User: The target is a metallo-beta-lactamase domain-containing protein from the PVC group.

Target sequence: MIIHTIVSGPFQTNAYVISCPATLQAAIIDPAPGSAPAIIDYLTKNHLLASKILLTHSHWDHIADVAPLKNKYKIPVYVHLLDANNVENPGSDGLPCWIDIEGTKPDHYVKAGEKVPVGNATFEVIETPGHTPGGICFYSQEEQLLFSGDTLFKGTIGNLSFPTARPSLMWGSLSKLARLPPDTRVLPGHGEATTIGAEEWLERAEEFFGN

Starting minibinder: MKNFDLSGLSREERIQFIREMGAQFYDLARAIVGDLFTDEEILEEFMNLVKDHDVGLTDEEVREIMREVMRERN

Here is the predicted structure of the unmutated complex.
Amino acid sequence: MIIHTIVSGPFQTNAYVISCPATLQAAIIDPAPGSAPAIIDYLTKNHLLASKILLTHSHWDHIADVAPLKNKYKIPVYVHLLDANNVENPGSDGLPCWIDIEGTKPDHYVKAGEKVPVGNATFEVIETPGHTPGGICFYSQEEQLLFSGDTLFKGTIGNLSFPTARPSLMWGSLSKLARLPPDTRVLPGHGEATTIGAEEWLERAEEFFGN
Amino acid sequence: MKNFDLSGLSREERIQFIREMGAQFYDLARAIVGDLFTDEEILEEFMNLVKDHDVGLTDEEVREIMREVMRERN
Repeated sequence: MIIHTIVSGPFQTNAYVISCPATLQAAIIDPAPGSAPAIIDYLTKNHLLASKILLTHSHWDHIADVAPLKNKYKIPVYVHLLDANNVENPGSDGLPCWIDIEGTKPDHYVKAGEKVPVGNATFEVIETPGHTPGGICFYSQEEQLLFSGDTLFKGTIGNLSFPTARPSLMWGSLSKLARLPPDTRVLPGHGEATTIGAEEWLERAEEFFGN
Repeated sequence: MKNFDLSGLSREERIQFIREMGAQFYDLARAIVGDLFTDEEILEEFMNLVKDHDVGLTDEEVREIMREVMRERN
């Protein structure tokens, strides 16, 4: 599995293009504001076949370029049901936004344990409510990869004070991630990559970030 | 949020609008990314956000307004 990171938008959001070298199938994860041209260029130059858009959550800085990419490639959009309304109606979650974002009707509402193929690889959905009600991670044991969105960052967690946040659920969500193999590479919505094992505080997250 | 139209505002009104927008932007950026990014990185992203709008102020004026916003929060 090849991972290409495109950092864009006013909060330097990590959009990812992941591709299977054997099949040339690709998925787009969290297409941030302004990421679509670079995603299109990367897919074209590498002869990749865009197959799906995967959303870790629905905050506008992770969904802004879904519409142009879905319209160009005619590919399905995957998100958790509890975050789907803000994908369809950006801004309905009450988060301040200074850009115009076209809404998109999601094609698939994913749940915990659901498996999503990308070429020969399979990603399992882990439900991680906290930062948003429908926050999820995409996990592959075989690839040793976790796309954590805004649940887990290197050295910290996603904010729990935004509208719609579910702060009391975050600790259980982080405990799910703490149980993953320590060499699992974490690819967050913002900032640098890390590993589960490098975040030694993770089992005690509530002590550091709780009330 | 949509593009905003500052036509018809005085210079003082434009300065106040940018200050209020900058304050909201900075507070949201810190809420999203915390200490993952420096104030200078947040400043540059604010400049990128406003560059596509005719705000009637120079880049230097907008930067100074935003630096004042950030100083007030430190």

All structures and outcomes here are computed, not measured in experiments.

Would ordering F25D/E45T give me a better predicted binder than I have now?

Reply: No, a far worse one is predicted. Binder Phe25, in helix 1, rests against the target's Pro10, Phe11 and Trp98, while Asp25 makes no lasting contact. In helix 2, Glu45 touches target Pro10 and hydrogen-bonds to Gln12, whereas Thr45 only grazes them. Binder Ile32 also loses target Phe162. A carboxylate probably suits that nonpolar patch poorly, though either mutation could be responsible.

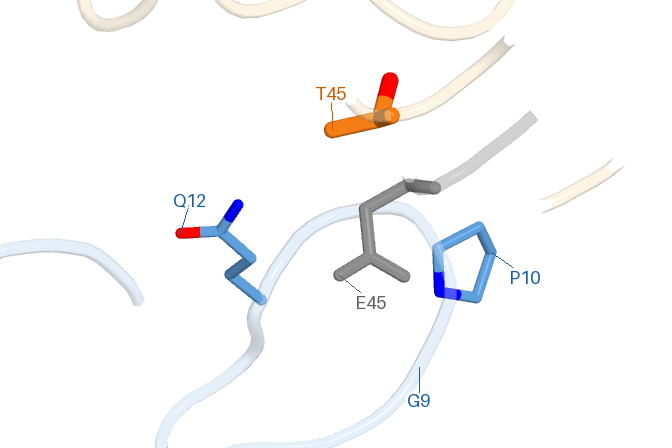
E45T is shown with the old side chain gray, the new one orange, and target Gly9, Pro10 and Gln12 blue. Only one of the repeated predictions is pictured each time, with dashes for its possible hydrogen bonds; only those that persist from model to model count as bonds in the text.

User: Give a verdict on F25W/E45D: tighter, looser or the same predicted binding?

Reply: Looser, as modelled. Trp25 still meets target Pro10, Phe11 and Trp98, and Asp45 keeps the hydrogen bond to target Gln12. The larger ring or shorter acid may fit less comfortably, but the contacts do not explain the drop.

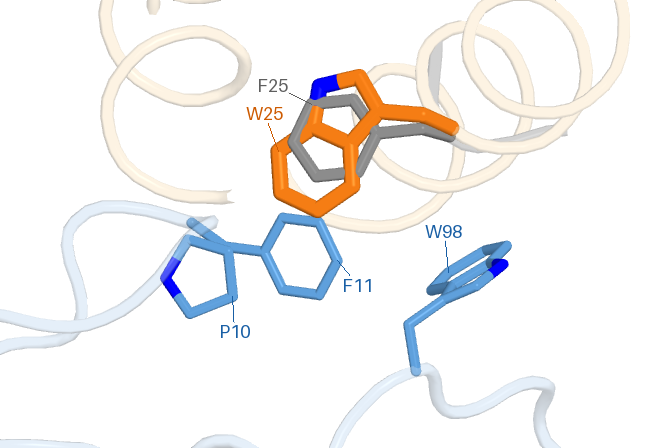
F25W is shown with target Pro10, Phe11 and Trp98.

User: My colleague expects M1F/F25L to bind more poorly than the incumbent. Is that so?

Reply: Yes, the prediction agrees. The binder's first residue goes from brushing target Trp98, Ile99 and Asp100 to lying against Gly91 and Cys97. Leu25 keeps target Trp98 but loses Pro10 and Phe11, and binder Leu28 leaves target Pro96. Being hydrophobic seems insufficient at position 25: it may take a ring to span both target loops.

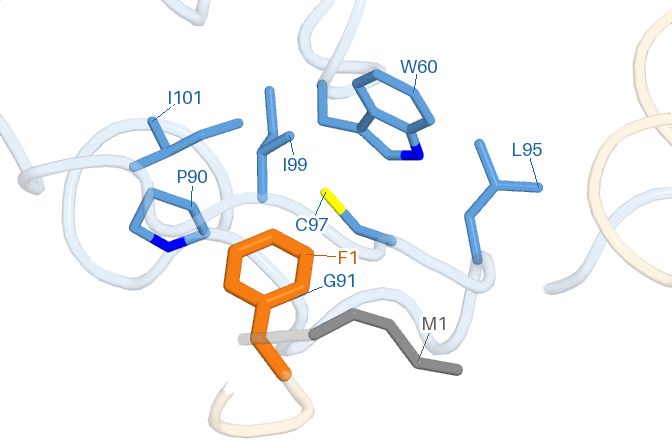
M1F is shown amid target residues including Gly91, Cys97 and Ile99.

User: Would L28F/F37E be a better binder to order, by prediction?

Reply: No, it is predicted to be equivalent. In helix 1, Phe28 keeps leucine's contacts with target Phe11, Leu95, Pro96, Trp98 and Phe162 and adds Trp60. Glu37, in the loop after that helix, touches target Gln12 as phenylalanine does, and binder Val33 shifts from target His190 to Phe11. The hydrophobic pocket around position 28 appears to have spare room, though this mutant gains nothing overall.

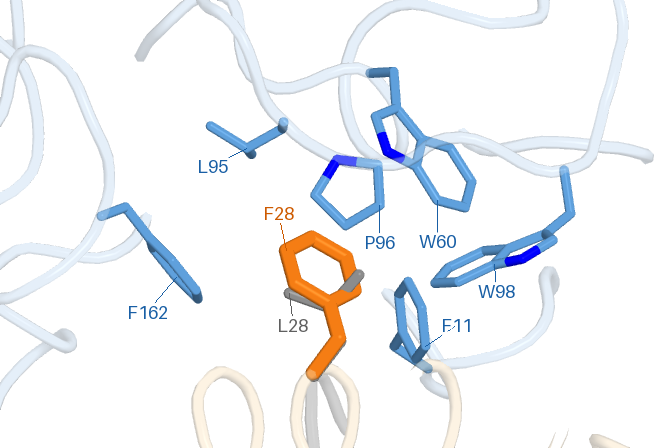
L28F is shown with target Phe11, Trp60, Leu95, Pro96, Trp98 and Phe162.

User: Is Q24E/A31R modelled as tighter, looser or the same?

Reply: About the same, in the model. Both mutations lie in helix 1. Glu24 leans on target Pro96 and Trp98 just as glutamine does. Arg31 retains alanine's backbone hydrogen bond to target Asn159 and its contact with Phe162, and adds hydrogen bonds to target Ser161. These may merely replace bonds to water.

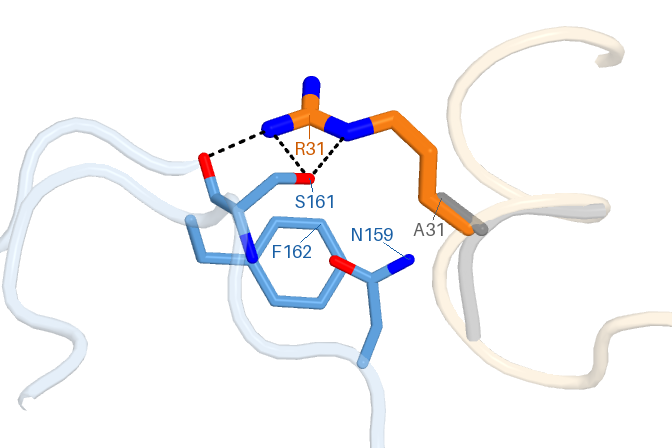
A31R is shown with target Asn159, Ser161 and Phe162.

User: Is F25V/L28F predicted to bind more poorly, as my colleague thinks?

Reply: Yes, weaker binding is predicted. Phe28 again adds target Trp60, but Val25 reaches only target Trp98, giving up Pro10 and Phe11. Since L28F is tolerated alongside F37E, the missing ring at position 25 is the likelier cause.

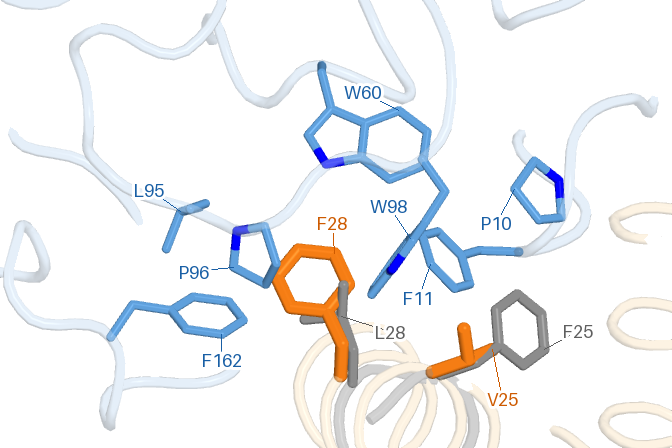
F25V and L28F are shown with target residues including Pro10, Phe11, Trp60 and Trp98.

User: Should I expect a better binder if I order M21V/A29L?

Reply: No, expect a worse one. In helix 1, Met21 lies against target Trp98, which the shorter valine hardly reaches. Leu29 contacts target Phe11, as alanine already does. Binder Asn3 gains a hydrogen bond to target Asp100, but less cover for Trp98, or crowding at position 29, may outweigh it.

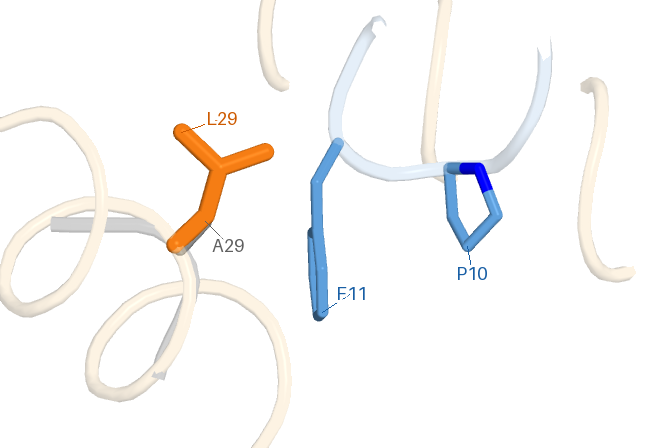
A29L is shown with target Pro10 and Phe11.

User: What is the computed verdict on Q24E/E45Q: tighter, looser or the same?

Reply: Much the same, as computed. Glu24 again preserves the contacts with target Pro96 and Trp98. Gln45 stays against target Pro10 and Gln12 without glutamate's hydrogen bond, which suggests that this particular bond is dispensable.

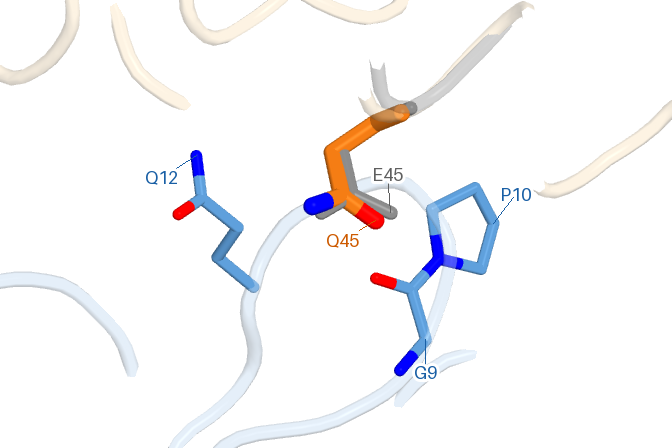
E45Q is shown with target Gly9, Pro10 and Gln12.

User: My colleague expects M1L/I32V to weaken binding. Does the model agree?

Reply: No, predicted binding is comparable. Where Met1 only skims the target, Leu1 contacts its Trp98 and forms a backbone-to-backbone hydrogen bond with its Cys97. Val32, in helix 1, keeps isoleucine's contacts with target Phe11, Phe162 and His190, so a slightly smaller hydrophobic residue seems adequate there.

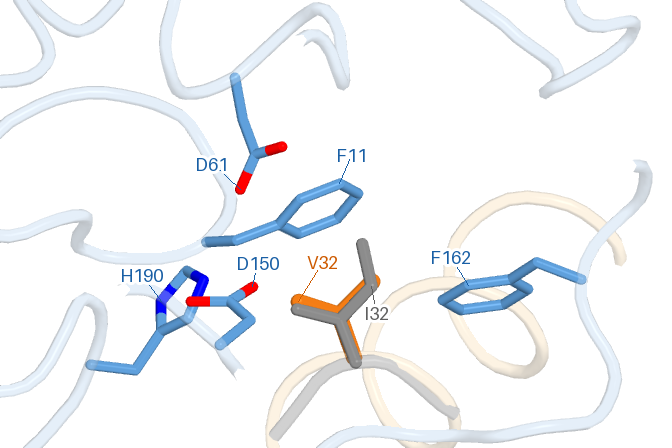
I32V is shown with target residues including Phe11, Phe162 and His190.

User: Would ordering A31R/E45V get me a better predicted binder?

Reply: No, the prediction is much worse. Arg31 again bonds to target Ser161 and touches Phe162, but its backbone bond to Asn159 is gone. Val45 keeps target Pro10 and loses Gln12 entirely, while binder Val33 trades target His190 for Phe11. Because A31R is tolerated alongside Q24E, suspicion falls on valine, whose branched, nonpolar side chain offers Gln12 no partner and tends to suit helices poorly.

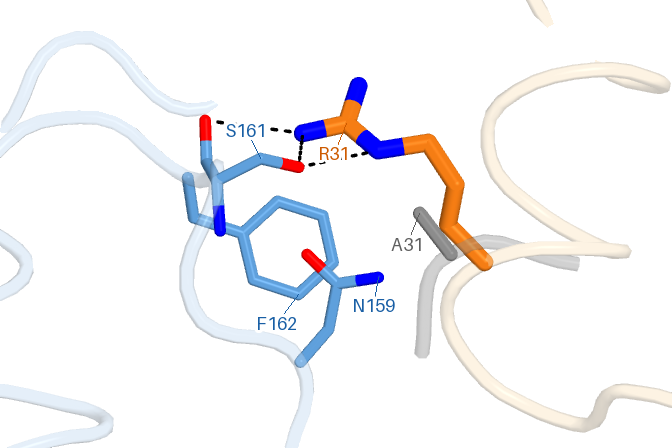
A31R is shown beside target Asn159, Ser161 and Phe162.

User: Give the predicted verdict on F4Y/E45S: tighter, looser or the same?

Reply: Tighter by prediction, so this mutant becomes the incumbent. Like glutamate, Ser45 touches target Pro10 and hydrogen-bonds to Gln12, and it also bonds to the backbone of Pro10. In the binder's N-terminal loop, Tyr4 lightly touches target Cys97 and Trp98, where Phe4 has no stable contact. A small hydroxyl side chain plausibly fits close to the target backbone, but neither mutation is tested alone.

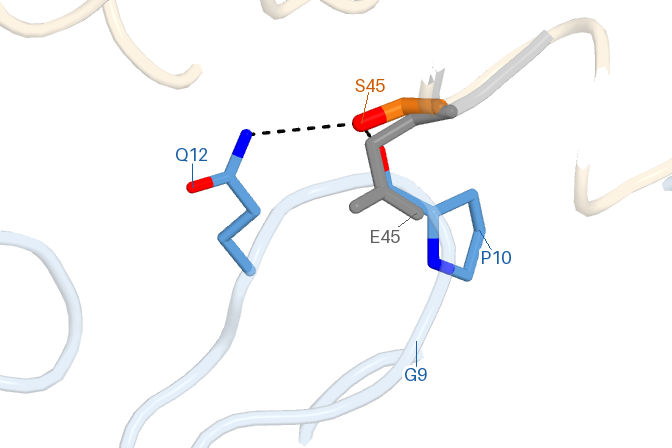
E45S is shown with target Gly9, Pro10 and Gln12.

User: Is F25I/L36S expected to bind more poorly than this new incumbent, as my colleague believes?

Reply: Yes, far more poorly in the prediction. Ile25 holds only target Trp98, losing Pro10 and Phe11. Leu36, in the loop after helix 1, covers target Phe153 and His190, whereas serine finds no steady partner. Binder Leu28 also loses target Leu95 and Pro96, and Ser45 loses its bond to the target backbone. Weakening two hydrophobic anchors together seems to unsettle the wider interface.

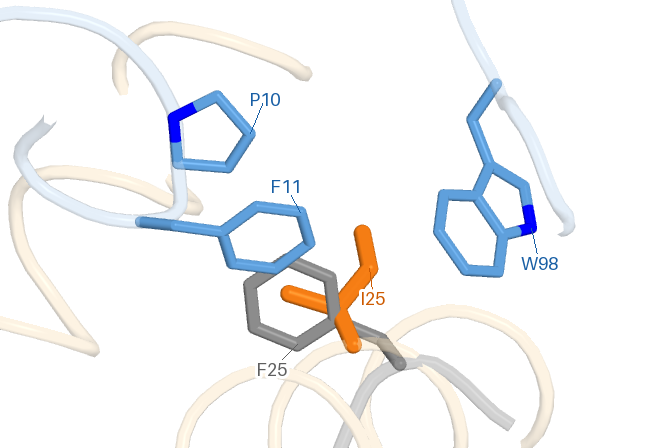
F25I is shown with target Pro10, Phe11 and Trp98.

User: Would M1F/Y4A give me a better binder, according to the model?

Reply: No, it is modelled as worse. Phe1 settles against target Trp98, which methionine only brushes, while Ala4 loses tyrosine's light contacts with target Cys97 and Trp98. Binder Lys2 gains a salt bridge to target Asp100 but loses its backbone-to-backbone hydrogen bond with Trp98. Tyr4 may help position this loop, although M1F could also contribute to the loss.

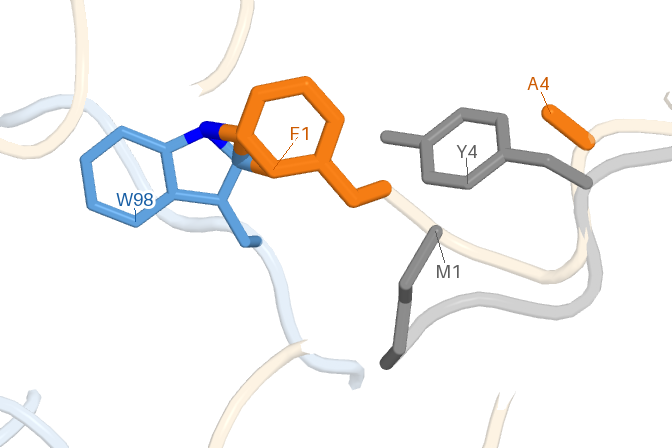
M1F and Y4A are shown near target Trp98, with the old binder laid onto the new pose.

User: And E20D/F37M: is predicted binding tighter, looser or the same?

Reply: Much tighter, as predicted, and both mutations join the incumbent. Met37 keeps phenylalanine's contact with target Gln12 and also reaches Phe11, which binder Val33 now touches too. Position 20, in helix 1, has no persistent target contact with either acid. Flexible methionine may pack around Phe11 better than a rigid ring, though an indirect effect of Asp20 cannot be excluded.

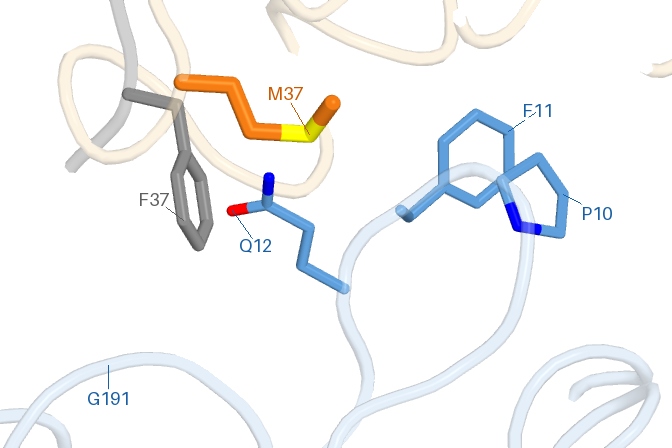
F37M is shown with target Pro10, Phe11, Gln12 and Gly191.

User: My colleague expects poorer binding from M1Q/M21R than from the incumbent. Is that true?

Reply: Yes, the computed binding is poorer. Gln1 rests on target Ile99, which methionine only grazes, but Arg21 scarcely touches target Trp98, and binder Gln24 loses target Pro96. As with valine, replacing Met21 loosens the contact with Trp98, hinting that a long, uncharged side chain serves best there.

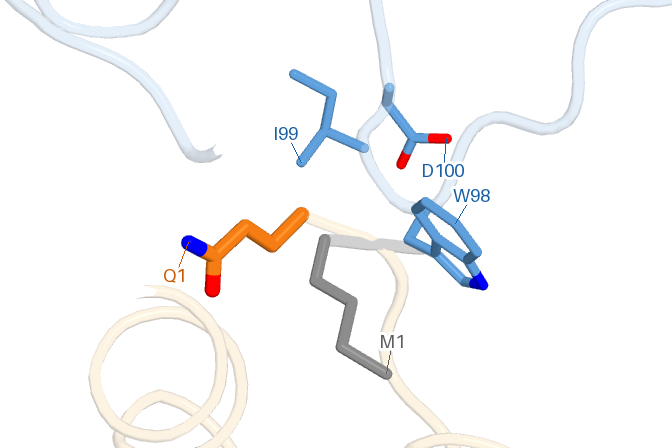
M1Q is shown with target Trp98, Ile99 and Asp100.

User: Would ordering L36S/S45F improve predicted binding?

Reply: No, a worse binder is predicted. The incumbent's Leu36 lies against target His190 and Gly191, while Ser36 merely brushes Gln12. Phe45 contacts target Gly9 and Pro10 but cannot make serine's hydrogen bond to the Pro10 backbone. Binder Phe25, Ala31 and Val33 also lose their links to target Phe11, Asn159 and His190, respectively. Either mutation could drive the loss.

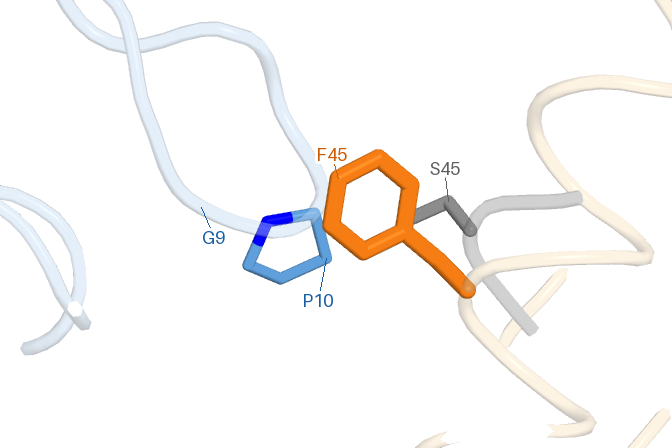
S45F is shown with target Gly9 and Pro10.

User: Which design ranks best overall?

Reply: The one carrying F4Y/E20D/F37M/E45S, which is predicted to bind far better than the start and has a confidently modelled interface.

Its sequence: MKNYDLSGLSREERIQFIRDMGAQFYDLARAIVGDLMTDEEILESFMNLVKDHDVGLTDEEVREIMREVMRERN

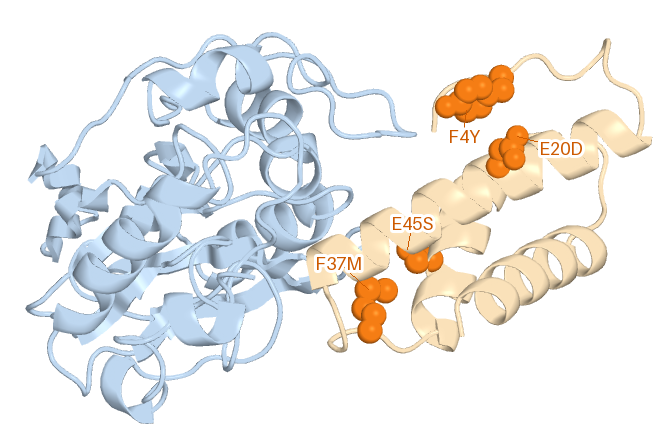
The final complex is shown with the target pale blue, the binder pale orange and the side chains that differ from the start as orange spheres.

User: What does this target want from a binder?

Reply: The predictions favor a hydrophobic face on helix 1, laid across the target loops bearing Phe11, Trp98 and Phe162. That means phenylalanine at binder position 25 to bridge target Pro10, Phe11 and Trp98, methionine at 21, leucine or phenylalanine at 28, and isoleucine or valine at 32. In the following loop, they favor Leu36 against target His190 and Met37 against target Phe11 and Gln12. At binder position 45 they favor a small, polar serine that bonds to the target backbone. Near the N-terminus, the best design has Tyr4, with Lys2 pairing its backbone with target Trp98.

Because the mutations come in pairs, these preferences are inferences. The predictions argue against replacing binder Phe25, even with tryptophan, against valine or arginine at 21, serine at 36, and threonine, valine or phenylalanine at 45. Extra contacts from positions 1 and 31 bring no evident benefit, so the predictions favor keeping the hydrophobic contacts intact over adding bonds around them.